The starting design is a nanobody (VHH) modelled against N-acetylmuramoyl-L-alanine amidase from Enterobacteriaceae, possibly just one domain of it. No experiment backs the structures or outcomes described here; both are computed.

Target sequence: MNAHWSSKKSNFFRKNIKLLTKYLFFESQGIPDKVDIVSRLKTYGYSISGVETDDGYKALVRAFQLHFRQKNYDGIMDAETAAILYALLEKYFPGK

Starting design: QVQLQESGGGLVQAGGSLRLSCAASGGTSSLDVMAWFRQAPGKAREFAAGIDLDDGSTDYEDSVKGRFTISRDNAKNTMYLQMNSLKPEDTAVYYCAAATLSTSGGGFYISLSSYWGKGTQVTVSS

Co-folded model of the target and the binder:
């Protein structure tokens, strides 16, 4: 399975103070609640069918992680995963 | 392993100034961002100021803009927070934080790491 980042995605993350400050913020304050997380994943383009169950939510988070955080795709929303998601939304879906 | 040590906290009268320092050691050439967070009694820890260690760009929480200045030394292993026009509301434990972003050249994964100091007390009396 190919897990390569495109050159475009790598450049986005390399010098992004907003990504890293979001990471520090979420680590300090906690991540957004599940309703907000699911809404953000839907905005990015993920199917949210099945998220009513814990297993369905875990599968959704894992699908996101497989694209953007290959180090660990355990299906657990953590500060790192949330920071990546919200930084991507700011870049590609501003105002949403 | 990166370690962060804050210094410069203390007691100061309202209107006064303090300068906080944060010394980073243990593999600091990979740090991408350093920041100050603060935690007032009975409140959540909150972002105060941050700096990009590569290009020097900064970001500030609104209540400290114009009064606090974040900076770093040339070696990028010590960060400073100059705090002017201090108010009793600035009373808090101030924490130094740092973060890194790592990616493989082939893009196999992204990895974020964070590091936190133990904090330094700043008390502003009226």
């Amino acid at each position: 399975m190919n897990a390569h980042w495109s050159s475009k995605k790598s450049n986005f993350f390399r010098k992004n103070i907003k990504l890293l400050t979001k990471y520090l913020f979420f680590e300090s304050q906690g991540i957004p609640d599940k309703v907000d997380i699911v809404s953000r994943l839907k905005t990015y383009g993920y199917s949210i069918s099945g998220v009513e169950t814990d297993d369905g939510y875990k599968a959704l988070v894992r699908a996101f992680q497989l694209h953007f955080r290959q180090k660990n795709y355990d299906g657990i929303m953590d500060a790192e995963t949330a920071a990546i998601l919200y930084a991507l939304l700011e870049k590609y879906f501003p105002g949403k | 392993q990166v370690q962060l040590q804050e210094s410069g906290g203390g007691l100061v009268q309202a209107g006064g100034s303090l300068r906080l320092s944060c010394a980073a050691s243990g593999g600091t050439s990979s740090l991408d961002v350093m920041a100050w967070f603060r935690q007032a009694p009975g409140k959540a820890r909150e972002f105060a100021a941050g700096i990009d260690l590569d290009d020097g760009s900064t970001d500030y929480e609104d209540s400290v803009k114009g009064r606090f200045t974040i900076s770093r030394d040339n070696a990028k292993n010590t960060m400073y927070l100059q705090m002017n026009s201090l108010k009793p509301e600035d009373t808090a434990v101030y924490y130094c934080a740092a973060a890194t972003l790592s990616t493989s050249g082939g893009g196999f994964y992204i990895s974020l790491s964070s590091y936190w100091g133990k904090g330094t007390q700043v008390t502003v009396s009226s």

Numbering runs sequentially along each chain, not by an antibody scheme. The nanobody lies against a helical, largely hydrophobic surface, with V33, F37, F47, A97, A99 and W116 covering the target's I17, L20, T21, L24 and F25. In CDR3, L101 and I110 meet target F13, L112 rests on target Y23 and E80, and Y109 and S111 reach the target loop around K71. Binder S114 and W116 hydrogen-bond to target E27, and binder D54 forms a salt bridge with target K15.

## Trial 1

D52F with G107M is predicted to impair binding. In CDR2, D52 only grazes target K15 and I17, whereas F52 lies against both and L20. In CDR3, M107 finds a new contact at target S10. Binder D55 gains a salt bridge to target K15, but I110 loses target I84. These mostly added contacts do not explain the decline.

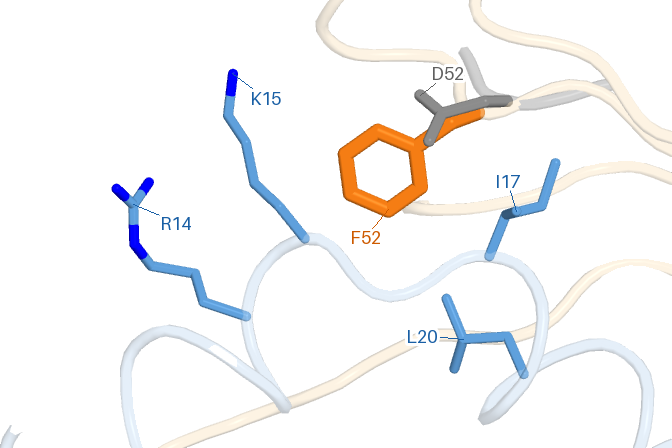
D52F beside target R14, K15, I17 and L20, with the old side chain gray, the new one orange and target residues blue. In every panel, a dashed line is a polar contact in that particular model; some don't hold up in repeat predictions, and the text doesn't count them.

## Trial 2

Combining D54H, A97E and S113K is expected to reduce affinity sharply. The variant has no reliable pose. H54 gives up the charge that paired with target K15, E97 puts an acid where alanine touched target L24, and K113 replaces a serine skimming target Y23. Burying a charge against leucine is a plausible cost.

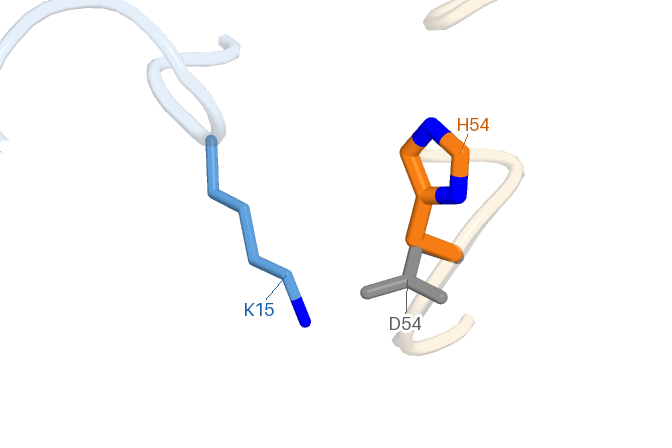
D54H near target K15, with the variant laid onto the earlier design's pose.

## Trial 3

With L101I and S114D, the design ranks far lower. Its placement is uncertain. L101 had contacted target F13, L19 and L20, and isoleucine keeps that hydrophobic character. S114 had hydrogen-bonded to target E27, which an aspartate would probably repel.

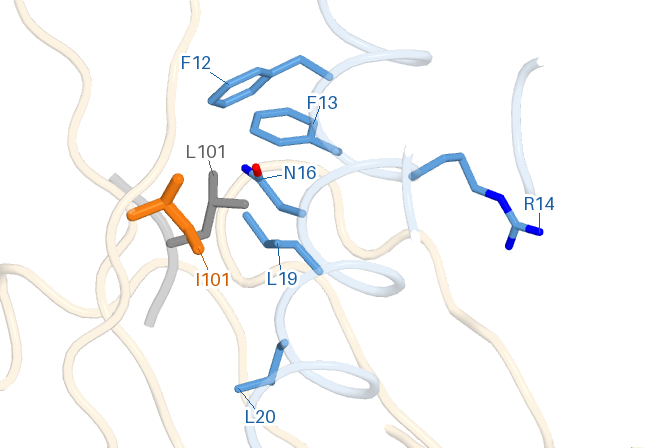
L101I among target F12, F13, R14, N16, L19 and L20.

## Trial 4

The pair I51E and A97L ranks lower. Position 51 in CDR2 brushes target I17 either way. L97 reaches target L20 as well as L24, but the pose shifts, separating binder R45 from target Q29, I110 from target I84 and S114 from the ring of target Y23. Leucine may be too bulky here.

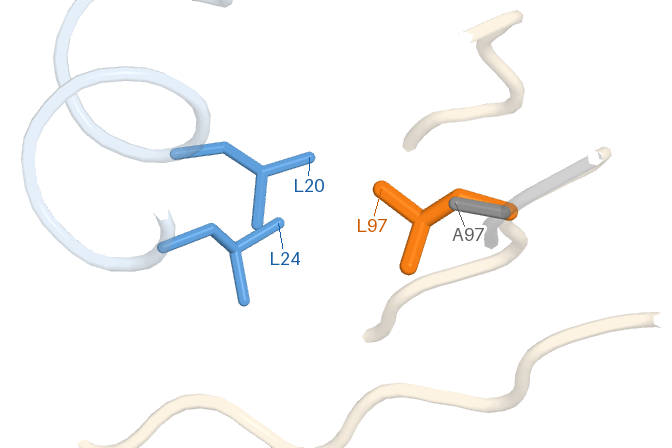
A97L against target L20 and L24, with the old binder laid onto the new pose.

## Trial 5

D54Q and F108Y leave predicted binding about the same. Q54 still touches target K15 but cannot form the salt bridge. Y108 hydrogen-bonds to the backbone of target H67, where phenylalanine had only glanced off target W5 and Q70. The effects may cancel, or both may be small.

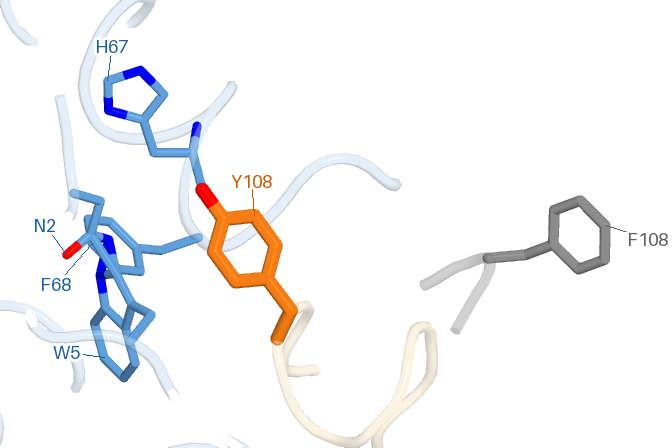
F108Y with target N2, W5, H67 and F68, the old binder laid onto the new pose.

## Trial 6

T100S together with S114D is predicted to impair binding. No dependable pose emerges. T100 had little contact with target L20, so suspicion again falls on an aspartate facing target E27, though S114D is never tested alone.

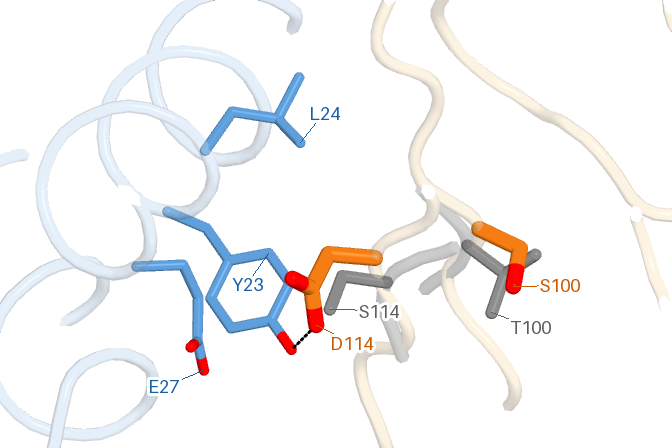
S114D and T100S, with target Y23, L24 and E27.

## Trial 7

S111R plus S114I ranks much lower than the starting design, still the best design so far. The complex cannot be placed with confidence. Both serines had made hydrogen bonds, S111 to target K71 and S114 to target E27. Arginine may repel the lysine, and isoleucine offers the glutamate no polar partner.

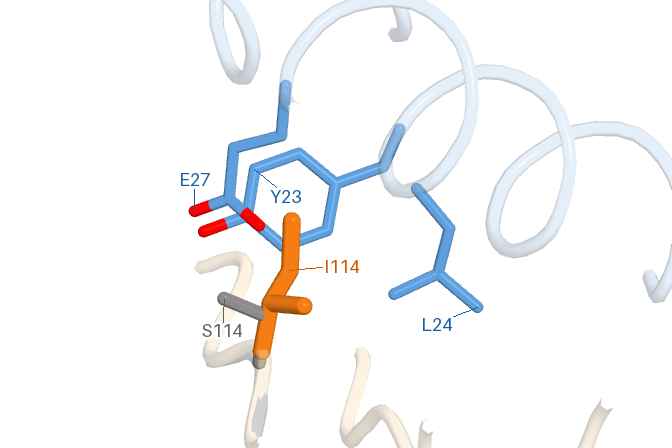
S114I near target Y23, L24 and E27, with the variant laid onto the earlier design's pose.

## Trial 8

D52M and S57K are expected to enhance affinity. M52 settles onto target I17 and L20, while position 57 stays at the fringe of I17. Binder D59 also gains target I17, and A99 loses target L20. Flexible methionine may fit this hydrophobic patch better than aspartate or the rigid phenylalanine of trial 1, though the partner edits differ. Both edits are carried forward.

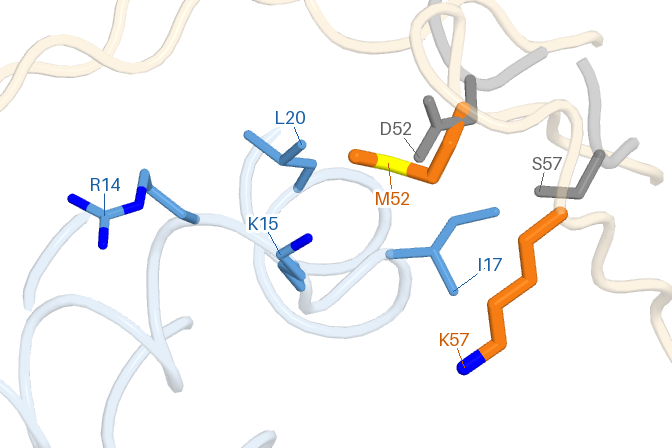
D52M and S57K beside target R14, K15, I17 and L20.

## Trial 9

F108G, L112H and S113Y together are predicted to impair binding severely. In the best design so far, F108 contacts target W5, S6 and Q70; glycine keeps none of this. H112 hydrogen-bonds to target Y23 and E27 but abandons E80, and Y113 finds no steady partner. Binder L101, Y109 and I110 lose target F13, Q70 and I84 respectively, suggesting a general loosening of CDR3.

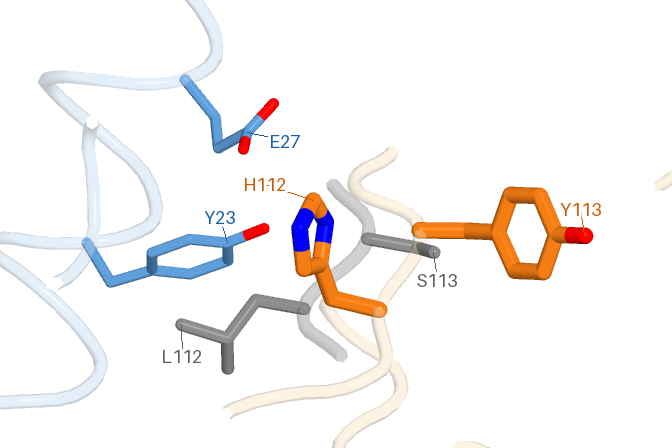
L112H and S113Y with target Y23 and E27, the old binder laid onto the new pose.

## Trial 10

A large drop in affinity is expected from A97F with L112R. The pose is unresolved. Phenylalanine may crowd target L24, which alanine had touched. Arginine replaces a leucine that lay against target Y23 and E80 and bonded to both through its backbone, so a nearby acid does not guarantee that a positive charge will fit.

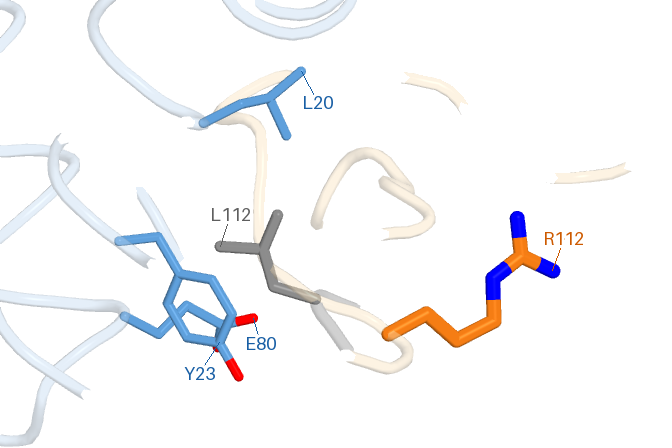
L112R near target L20, Y23 and E80, with the variant laid onto the earlier design's pose.

## Trial 11

The variant carrying I51S and S114Q ranks far lower. It has no trustworthy pose. I51 hardly met target I17, but serine could weaken the nanobody's own packing beneath CDR2. Glutamine could in principle keep the hydrogen bond from position 114 to target E27, so the earlier contacts leave the cause open.

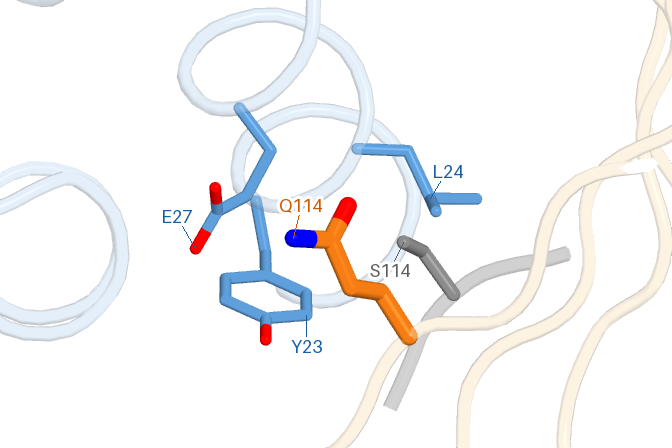
S114Q beside target Y23, L24 and E27.

## Trial 12

I51T, A99G and L112I are expected to reduce affinity greatly. T51 remains marginal to target I17, and G99 loses alanine's contact with target L24. I112 still touches target Y23 and E80 but drops the backbone hydrogen bond to E80. Thinner hydrophobic cover and a more flexible CDR3 base may both contribute.

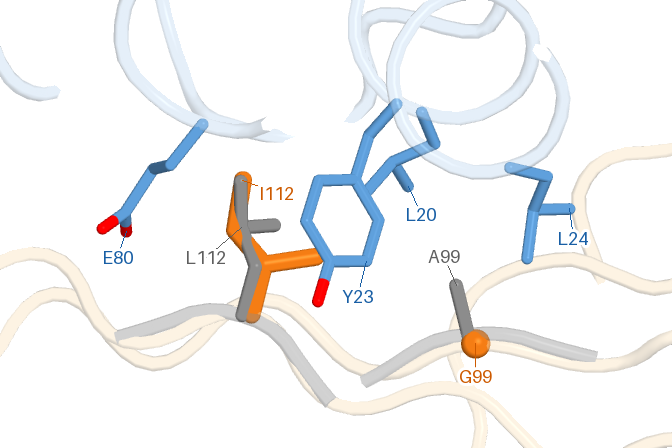
L112I and A99G with target L20, Y23, L24 and E80.

## Trial 13

V33A with S113F ranks much lower. The model cannot settle on a pose. V33 in CDR1 had covered target I17 and L20, and alanine probably leaves a gap there. Phenylalanine adds considerable bulk where S113 had just skirted target Y23.

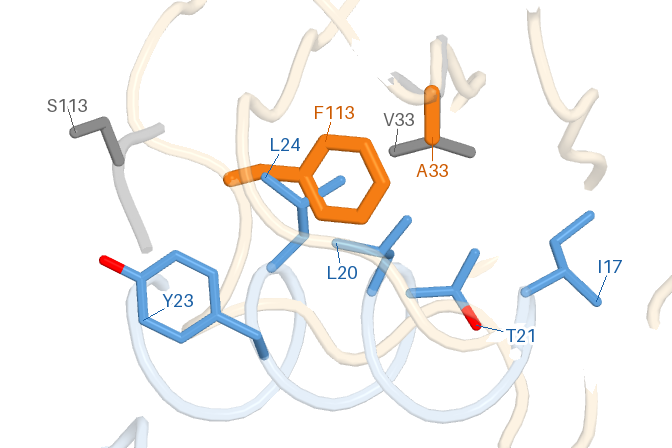
V33A and S113F near target I17, L20, T21, Y23 and L24, with the variant laid onto the earlier design's pose.

## Trial 14

Binding is predicted to be impaired by A99P and Y109E. The nanobody adopts a different pose, with position 99 touching target L20 instead of L24, and position 109 leaving target Q70 and K71 for F12. Proline's backbone constraint or the loss of the tyrosine ring could drive the move.

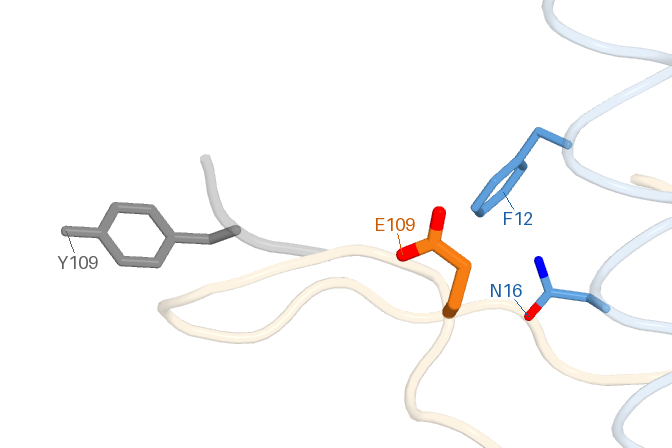
Y109E with target F12 and N16, the old binder laid onto the new pose.

## Trial 15

G50D and L101F are expected to reduce affinity. D50 hydrogen-bonds to target T21, where glycine only bordered I17, and F101 adds target R14 to F13 and L20. Binder R45, A99 and L112 gain contacts, but M52, D59 and I110 lose target L20, I17 and I84 respectively. An acid beside the hydrophobic patch may cost more than its hydrogen bond returns.

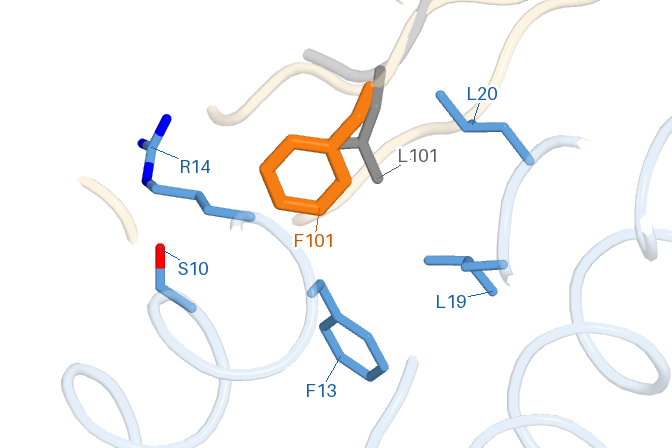
L101F among target S10, F13, R14, L19 and L20.

## Trial 16

With T58L and A97P, the design ranks about level with the best design so far. Position 58 stays peripheral to target I17, and P97 touches target L24 as alanine did. Compact, nonpolar proline seems to fit a site where larger residues accompanied declines.

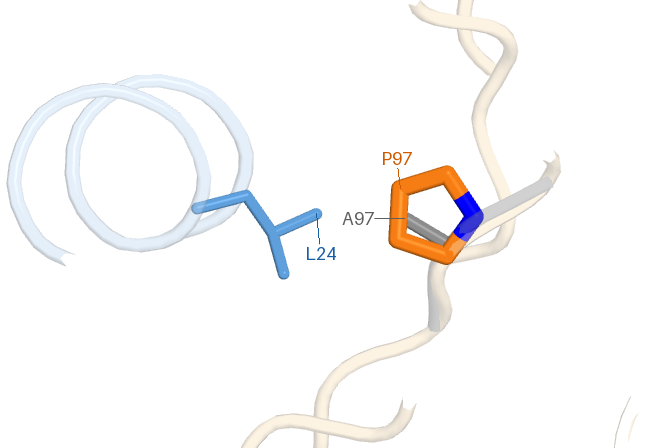
A97P against target L24.

## Trial 17

G50A and S114R are predicted to improve binding. The new methyl group at position 50 rests on target I17. R114 keeps the contact with target Y23 and turns serine's hydrogen bond to target E27 into a salt bridge. These gains appear to outweigh F108 leaving target S6 and L112 losing its backbone bond to target E80. Both edits are kept.

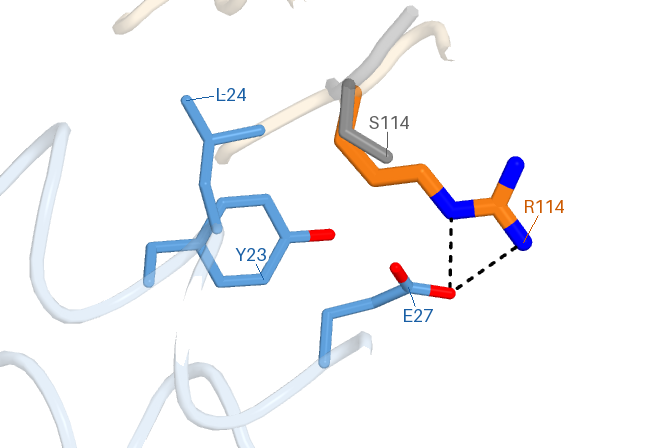
S114R with target Y23, L24 and E27.

## Trial 18

The combination of I51L, A99V and L101I ranks higher. L51 still has little contact with target I17. V99 extends from target L24 to Y23, and I101 covers target F13, R14 and L20, where leucine by now touched only F13. Binder D32 gains a salt bridge to target R14, while A44 and F108 pick up target Q29 and R69. Fuller hydrophobic packing is a likely cause, and the result suggests that S114D was the larger problem in trial 3. All three edits are kept.

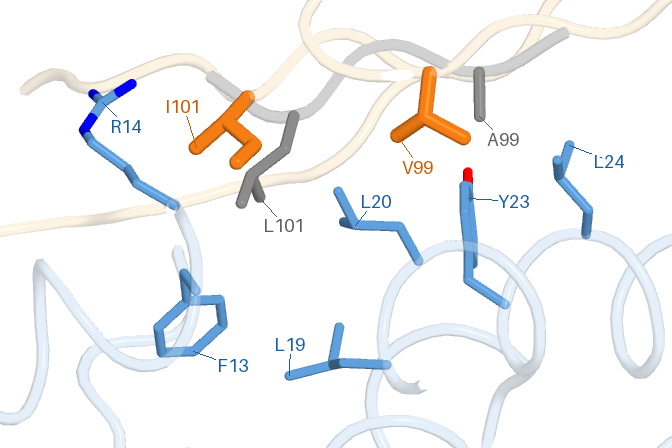
L101I and A99V with target F13, R14, L19, L20, Y23 and L24.

## The final design

The best design overall comes from trial 18 and carries G50A, I51L, D52M, S57K, A99V, L101I and S114R. It ranks far higher than the start, and its interface is predicted with confidence.

Final sequence: QVQLQESGGGLVQAGGSLRLSCAASGGTSSLDVMAWFRQAPGKAREFAAALMLDDGKTDYEDSVKGRFTISRDNAKNTMYLQMNSLKPEDTAVYYCAAVTISTSGGGFYISLSRYWGKGTQVTVSS

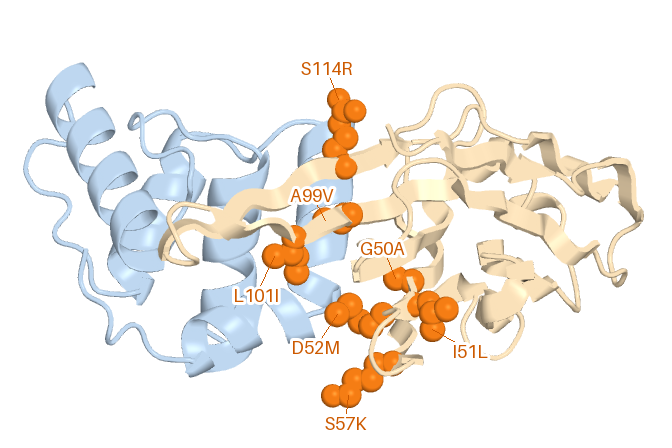
The final complex, with the target pale blue, the binder pale orange and side chains that differ from the start as orange spheres.

## What this target wants

Since edits always came in groups, preferences at single positions are inferences. The predictions favor close nonpolar cover of the target's F13, I17, L20, Y23 and L24. In the binder, that means small residues at 50 and 97, methionine at 52, and medium aliphatic side chains at 33, 99 and 101. Framework F37, F47 and W116, never edited, cover target T21, L24 and F25. The aromatics at binder 108 and 109 and S111 hold the target loop from R69 to Y73, and every replacement of binder L112 accompanied a large decline.

Around this core, the predictions favor complementary charges, above all binder R114 facing target E27, with binder D32 and D59 pairing with target R14 and K18. They disfavor acids at binder 50, 97 and 114, bulk at 97 and 113, polar residues at 51, and trimming the side chains at 33, 99 or 108.